The binder covered a largely helical surface of a DNA-binding MarR family transcriptional regulator from Alphaproteobacteria, where small and hydrophobic residues lay among a few charged ones.

Target sequence: MSLPDGEVDPLISSRVRAGILAFLSDRGAADFTELGAVLELANNTLSSHLQRLEAAGYIELRRGFLGRKPRTRVVLTQTGRTAWATHLDRLG

Starting minibinder, 89 residues: MSFLELAEAANPEEAADFLKKVLRGEEGVSEEQERRAEEEVKSMSAEERAIITSLHRHFLEKRGITPSSEEMKKKLLYAIVYLIFIANQ

Predicted structure:
Amino acid sequence: MSLPDGEVDPLISSRVRAGILAFLSDRGAADFTELGAVLELANNTLSSHLQRLEAAGYIELRRGFLGRKPRTRVVLTQTGRTAWATHLDRLG
Amino acid sequence: MSFLELAEAANPEEAADFLKKVLRGEEGVSEEQERRAEEEVKSMSAEERAIITSLHRHFLEKRGITPSSEEMKKKLLYAIVYLIFIANQ
């Protein structure tokens, strides 16, 4: 059941996940390493939150390589962008 | 208390009216208010700064406010920070 007096998205009520969505809404996408550095999050913590956002369809994880080094790109989906914008509309 | 909870407490219509007046030069934040807002931003966590930046952009875009300069953009950011975090304390 949603929270009373509004449609607060439980995934966005987390300060960490809100910060992830906020950063991605500005950039569209970011490398996992960059996102962790900017938000000052340990890899296992960031990974856990991203899995929850991915499961909700708010982001996509695109795994690949930059040269020989593994690279994971975190991409904000249109669903995620809309959810974040709706959340901000409730704030003003 | 989370940043989002503080932002929800703000009165967005009053904030919009104030920011429109600031844009027109009819109101302003004092140097002391700007200093306090800047201190508040510096004390924020990385995720809180990302959230306030996103909220600031969204707030301006929703209301059709386009700052004429980087200085004006900074003043509007500090006015929003002041209204959300300082004026409501």

The binder's fourth helix supplied most of the starting interface. It lay against target Ala18, Gly19, Ala22, Trp84 and Leu88 and formed salt bridges with target Arg15, Asp26 and Asp89, while the first helix touched target Leu91. All structures and outcomes here were computed rather than measured, so real binding may differ. Each round mutated the incumbent, the best binder up to that point.

## Round 1: Ala50Pro

Ala50Pro was predicted to be tolerated, with no clear gain, and the starting design stayed. In the fourth helix, alanine had only grazed target Gly19, Ala22, Phe23 and Leu39. Proline rested against the last three and binder Glu47 reached target Val16, but the added contact did not translate into an advantage.

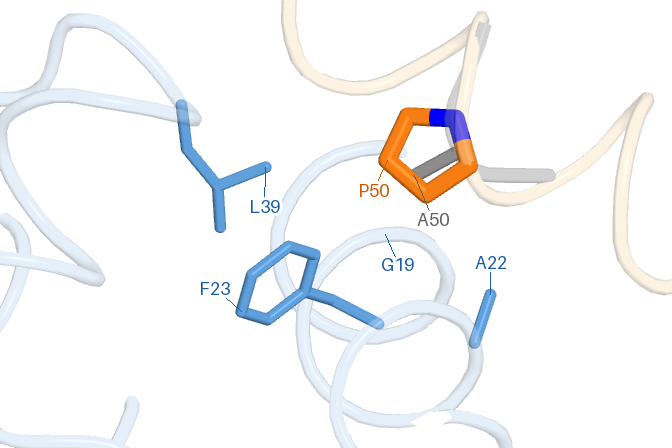
Ala50Pro, with the old side chain in gray, the new one in orange, and target Gly19, Ala22, Phe23 and Leu39 in blue. In every panel, a dashed line is a polar contact in that particular model; some don't hold up in repeat predictions, and the text doesn't count them.

## Round 2: Glu48Trp/Ser54Leu

Glu48Trp/Ser54Leu was predicted to be severely damaging and gave no reliable complex. Glu48 had formed a salt bridge with target Arg15, while Ser54 had sat against target Ala22 and hydrogen-bonded to target Ser25 and Trp84. The bulky replacements lacked the charge and hydroxyl behind those bonds, and either could have been responsible.

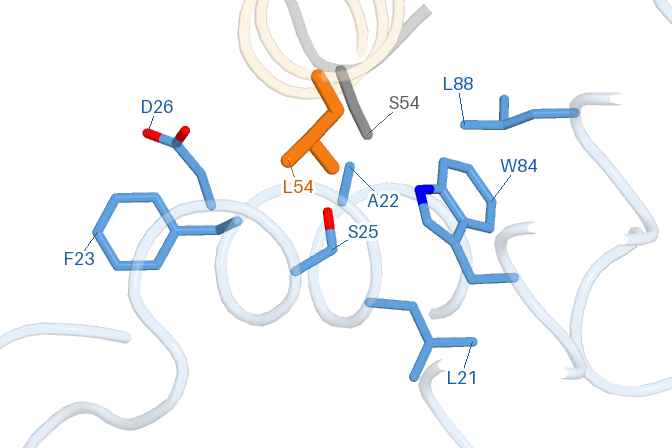
Ser54Leu overlaid on the incumbent's pose, near target Ala22, Ser25 and Trp84.

## Round 3: Ile51Phe/Arg63Met

Predicted binding fell sharply with Ile51Phe/Arg63Met, and the binder could not be placed with confidence. Ile51 had fitted against target Ala18, Gly19 and Trp84, where a phenyl ring may be too large. Methionine also could not reproduce the hydrogen bond from Arg63 to the backbone of target Gly92.

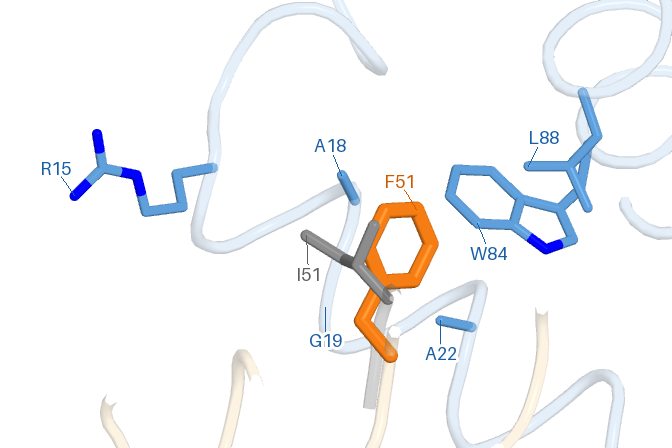
Ile51Phe superimposed on the incumbent's pose, beside target Ala18, Gly19 and Trp84.

## Round 4: Ser54Pro

Ser54Pro alone was predicted to weaken binding greatly, leaving no dependable pose. Proline has no hydroxyl to offer target Ser25 and Trp84, and in the middle of a helix it interrupts backbone hydrogen bonding. Both effects plausibly contributed.

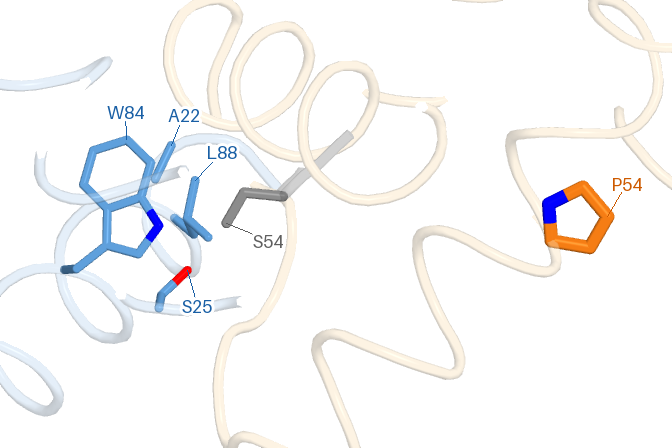
Ser54Pro placed on the incumbent's pose, with target Ala22, Ser25, Trp84 and Leu88.

## Round 5: Phe59Arg

Phe59Arg was predicted to strengthen binding and became the incumbent. Phenylalanine, late in the fourth helix, had hardly reached target Gly92. Arginine hydrogen-bonded to that residue's backbone, while binder Arg63 gave up its own bond there. A long, positive hydrogen-bond donor probably suited this end of the target chain better than a nonpolar ring.

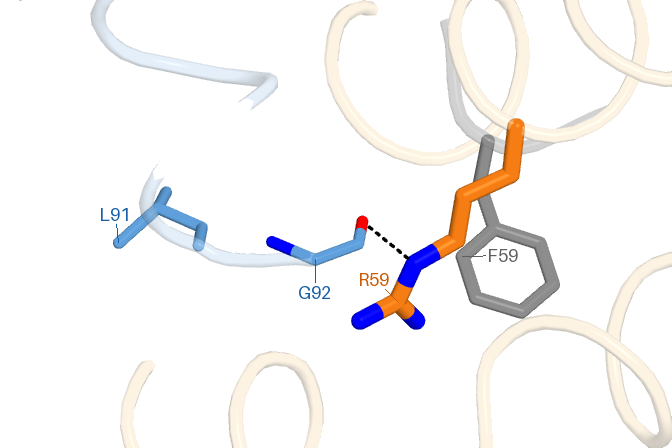
Phe59Arg beside target Leu91 and Gly92.

## Round 6: Glu8Ile/Ala50Pro

The Glu8Ile/Ala50Pro variant was predicted to bind more tightly, and both mutations were carried forward. In the first helix, Ile8 kept glutamate's contact with target Leu91 but offered a more hydrophobic partner. Pro50 settled onto target Gly19, Ala22 and Phe23, while binder Leu55 lost touch with target Leu91. Proline's earlier neutrality hinted at a role for isoleucine, but Glu8Ile was not tested alone.

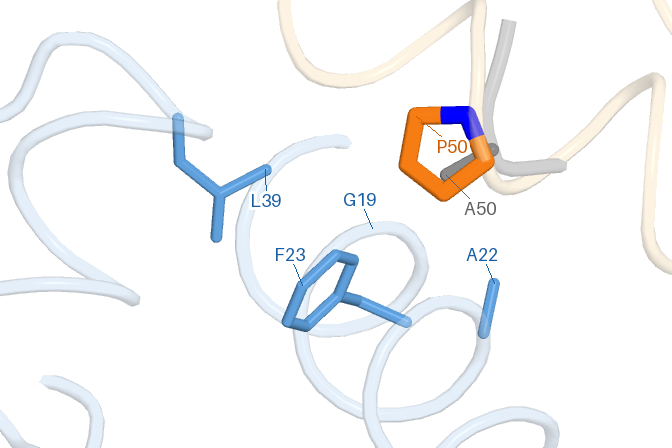
Ala50Pro facing target Gly19, Ala22, Phe23 and Leu39.

## Round 7: Glu47Asp/Arg57Glu

Glu47Asp/Arg57Glu was predicted to diminish binding. Asp47 added a salt bridge to the existing contact with target Arg15, but Glu57 replaced the bridge to target Asp26 with a like charge. Binder Glu70 also approached that aspartate. Repulsion probably outweighed the gains, which included a bridge from binder Lys73 to target Asp26.

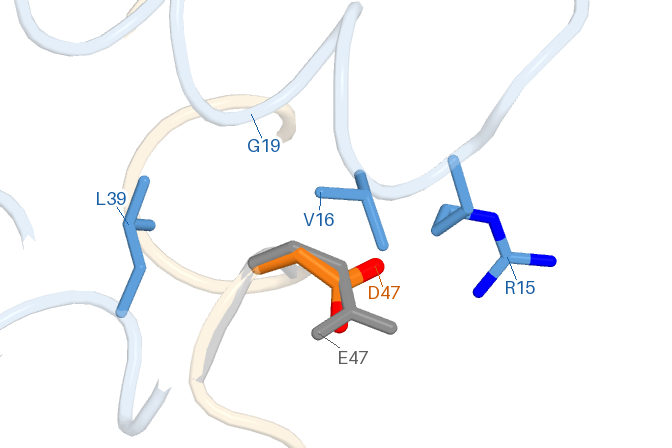
Glu47Asp with target Arg15, Val16, Gly19 and Leu39.

## Round 8: Arg59Phe

The reversion Arg59Phe was predicted to be highly damaging. The ring leaned on target Gly92 but could not hydrogen-bond to it. In the binder's first helix, Leu4 and Ile8 lost target Arg15 and Leu91, respectively, and new contacts from binder Glu47 and Leu55 apparently did not compensate.

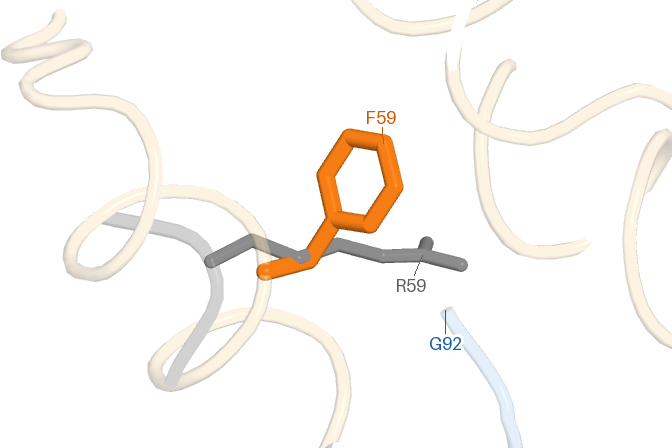
Arg59Phe next to target Gly92.

## Round 9: Ile8Val/His58Leu

With Ile8Val/His58Leu, the design was predicted to bind far more weakly, and its placement became uncertain. His58 had touched target Leu88 and hydrogen-bonded to target Asp89, a bond leucine cannot make. Valine shortened the side chain facing target Leu91, so the loss could not be assigned to either mutation alone.

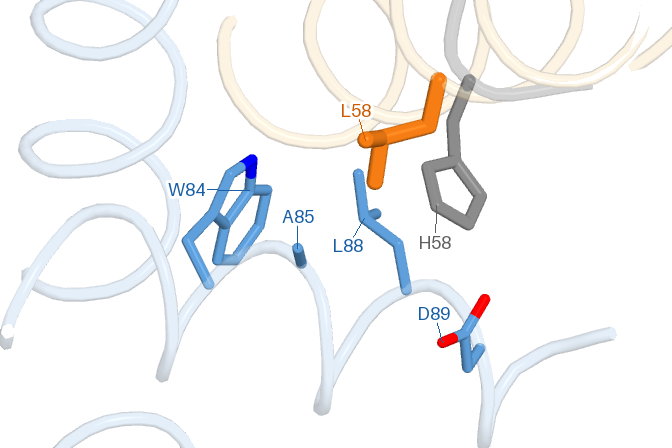
His58Leu overlaid on the incumbent's pose, near target Trp84, Ala85, Leu88 and Asp89.

## Round 10: Ala46Glu/Ser54Gly

Ala46Glu/Ser54Gly was predicted to diminish binding drastically, and no trustworthy complex emerged. Ala46 had lain against target Leu39 and Glu40, so glutamate may have met repulsion. Glycine removed the hydrogen-bonding side chain of Ser54 and may also have loosened the helix.

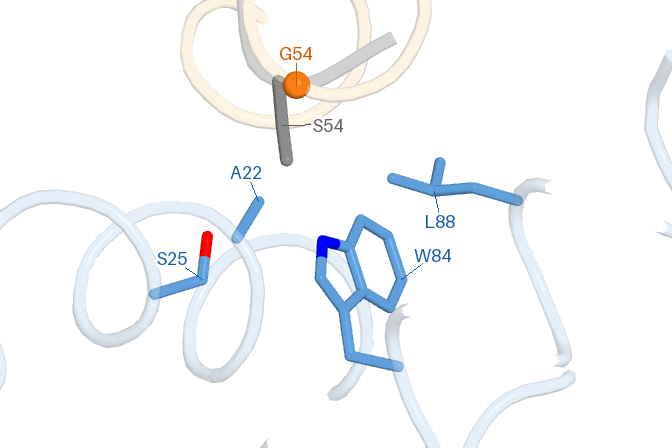
Ser54Gly set on the incumbent's pose, with target Ala22, Ser25, Trp84 and Leu88.

## Round 11: Leu4Asp

Leu4Asp was predicted to weaken binding. Leucine had rested against target Arg15, whereas aspartate found no lasting partner despite its complementary charge. Binder Ile8 also gave way to Leu55 at target Leu91, suggesting that nonpolar contact at position 4 helped seat the first helix.

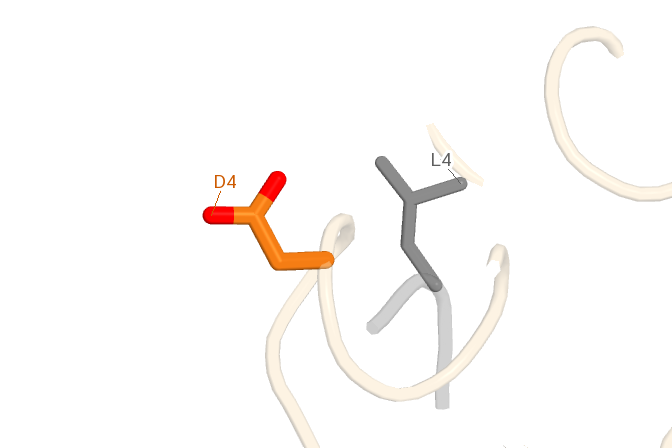
Leu4Asp with the old binder laid onto the new pose and no target residue close enough to draw.

## Round 12: Ile8Phe/Pro50Tyr

The Ile8Phe/Pro50Tyr variant was predicted to bind more weakly. Phe8 lost the contact with target Leu91. Tyr50 kept target Phe23 but exchanged target Gly19 and Ala22 for Val38 and Leu39, and binder Ala46 parted from target Glu40. Either ring may have been too large for its site.

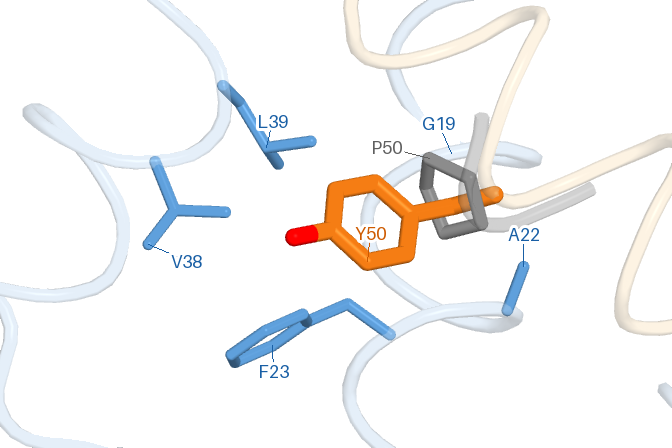
Pro50Tyr among target Gly19, Ala22, Phe23, Val38 and Leu39.

## Round 13: Pro50Gln

Pro50Gln was predicted to be damaging. Glutamine retained target Phe23 but lost target Gly19 and Ala22, which suggested that a flexible polar chain fitted this patch less well than a compact ring. Gains elsewhere, including a salt bridge from binder Arg49 to target Glu40, did not make up the difference.

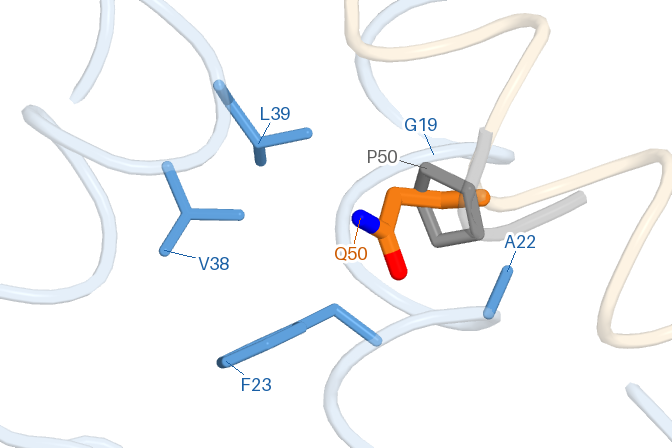
Pro50Gln with target Gly19, Ala22, Phe23, Val38 and Leu39.

## Round 14: Arg59Ala/Met72Gln

A large loss of binding was predicted for Arg59Ala/Met72Gln, which could not be positioned reliably. Alanine removed the side chain that bonded to target Gly92, while Met72, in the fifth helix, had only brushed target Asp26. Round 8 made the missing arginine the likelier cause, although glutamine could have contributed.

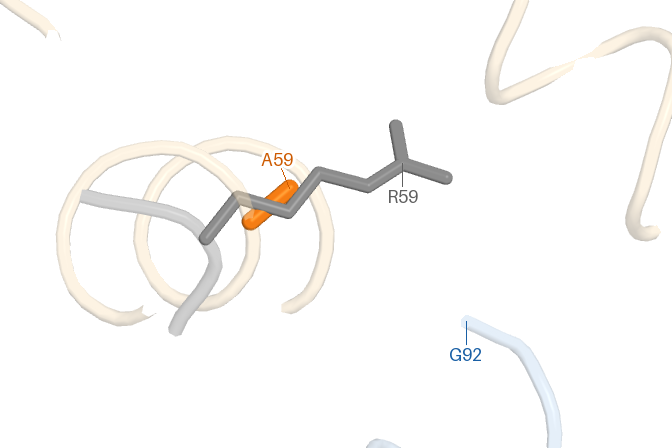
Arg59Ala near target Gly92.

## Round 15: Ala46Trp

Ala46Trp was predicted to diminish binding. Tryptophan kept target Leu39 and reached target Val16 and Leu41, but lost target Glu40. Its bulk may have fitted awkwardly at this end of the fourth helix, despite the wider reach.

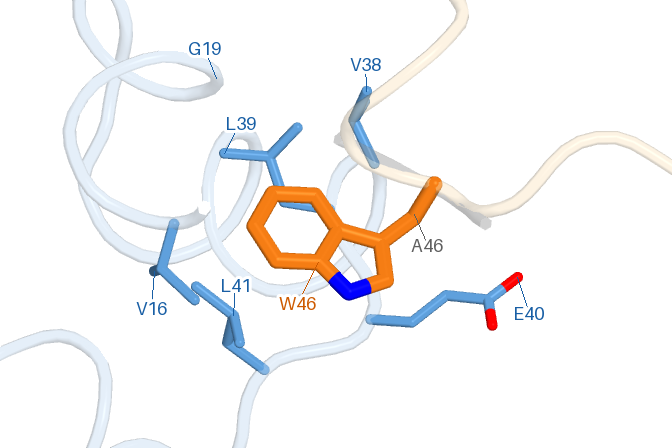
Ala46Trp beside target Val16, Leu39, Glu40 and Leu41.

## Round 16: Ile8Gln/Arg57Trp

Weaker binding was predicted for Ile8Gln/Arg57Trp. Gln8 still touched target Leu91, but Trp57 made no persistent contact in place of the salt bridge to target Asp26, and binder Leu4 left target Arg15. Both the lost charge pair and the more polar position 8 could have mattered.

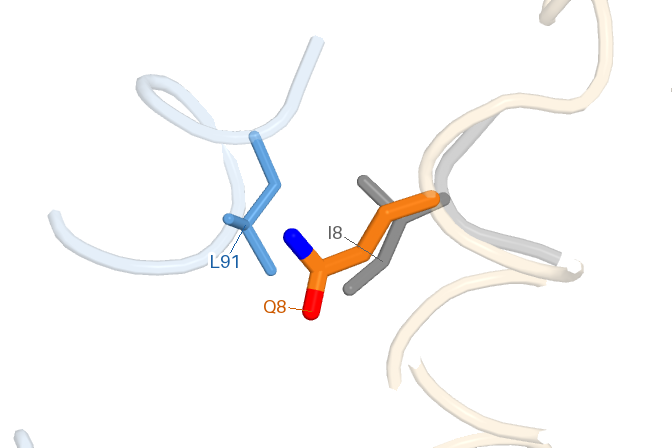
Ile8Gln next to target Leu91.

## Round 17: Ala46Pro/Lys75Leu

Ala46Pro/Lys75Leu was predicted to boost binding greatly and became the incumbent. Pro46 touched target Leu39 and Glu40 just as alanine had, and position 75, in the fifth helix, had no stable target contact before or after. The contacts therefore did not explain the gain. Proline may have stiffened the beginning of the fourth helix, or leucine may have steadied the fold.

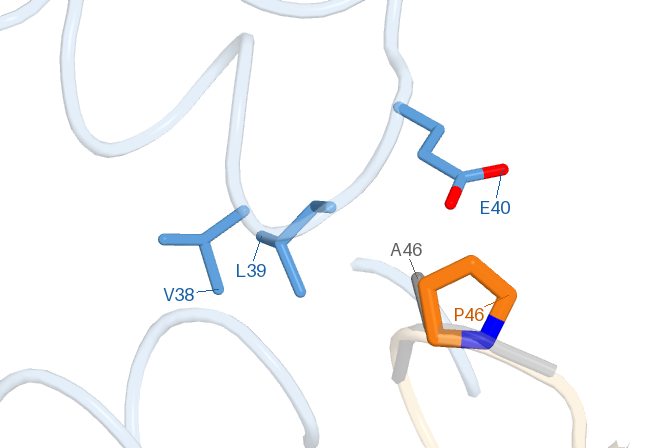
Ala46Pro with target Val38, Leu39 and Glu40.

## Round 18: Pro46Ala/Pro50Ala

The double reversion Pro46Ala/Pro50Ala was predicted to weaken binding. Ala46 kept the same partners, but Ala50 only skimmed target Gly19, Ala22 and Phe23. Binder Glu48 lost its bridge to target Arg15, although binder His58 gained target Ala85. With Leu75 unchanged, at least one proline appeared to be useful.

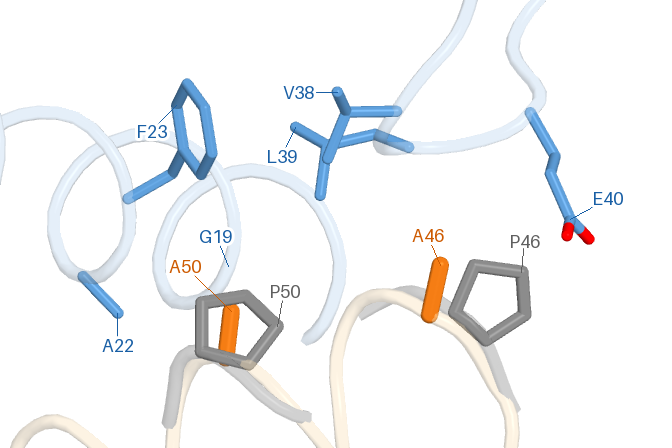
Pro46Ala/Pro50Ala with target Gly19, Ala22, Phe23, Leu39 and Glu40.

## Round 19: His56Phe

His56Phe was predicted to be tolerated, leaving binding about the same, and was not carried forward. Although position 56 lay in the fourth helix, neither side chain engaged the target consistently, which fitted the lack of effect.

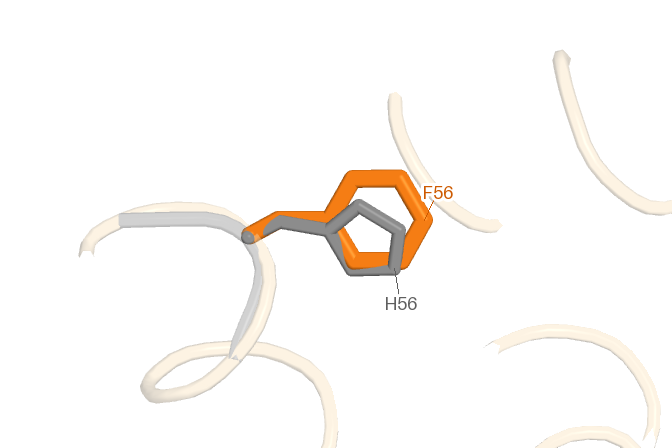
His56Phe, with no target residue near enough to be shown.

## What the predictions favored

The best design came from round 17 and carried Glu8Ile/Ala46Pro/Ala50Pro/Phe59Arg/Lys75Leu. It had a confidently modelled interface and was predicted to bind far more tightly than the start.

Final sequence: MSFLELAIAANPEEAADFLKKVLRGEEGVSEEQERRAEEEVKSMSPEERPIITSLHRHRLEKRGITPSSEEMKKLLLYAIVYLIFIANQ

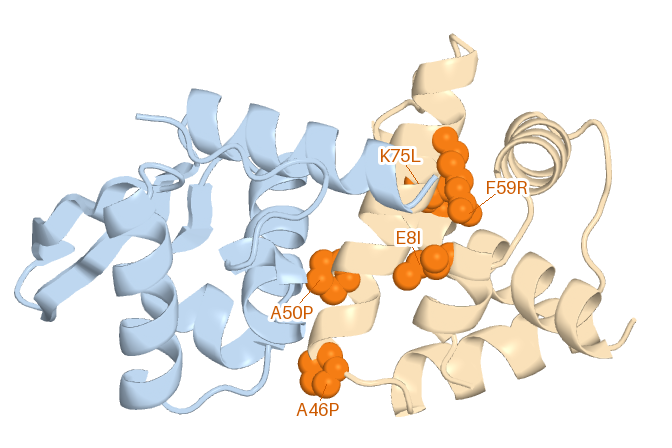
The final complex, with the target in pale blue, the binder in pale orange, and side chains that differ from the start as orange spheres.

The predictions favored a helix with compact side chains where it lay close to the target: Pro46 on target Leu39 and Glu40, Pro50 on target Gly19, Ala22 and Phe23, and Ile51 on target Ala18, Gly19 and Trp84. Ser54 supplied a small hydroxyl-bearing side chain for target Ser25 and Trp84, and Leu55 covered target Leu88. On the first helix, aliphatic Leu4 and Ile8 met target Arg15 and Leu91. Ile8, both prolines and the noncontacting Leu75 entered through paired mutations, so their individual shares remained uncertain.

Around this core, the favored design paired Glu48 with target Arg15, Arg57 with target Asp26, and His58 and Lys62 with target Asp89. The clearest single preference was for arginine at position 59, donating a hydrogen bond to the backbone of target Gly92.

Single mutations argued against tryptophan at binder position 46, glutamine at 50, proline at 54, phenylalanine at 59 and aspartate at 4. Paired mutations also cautioned, less directly, against aromatic rings at 8, 50 or 51, a negative charge facing target Asp26, and giving up the polar contacts of Ser54, Arg57 or His58.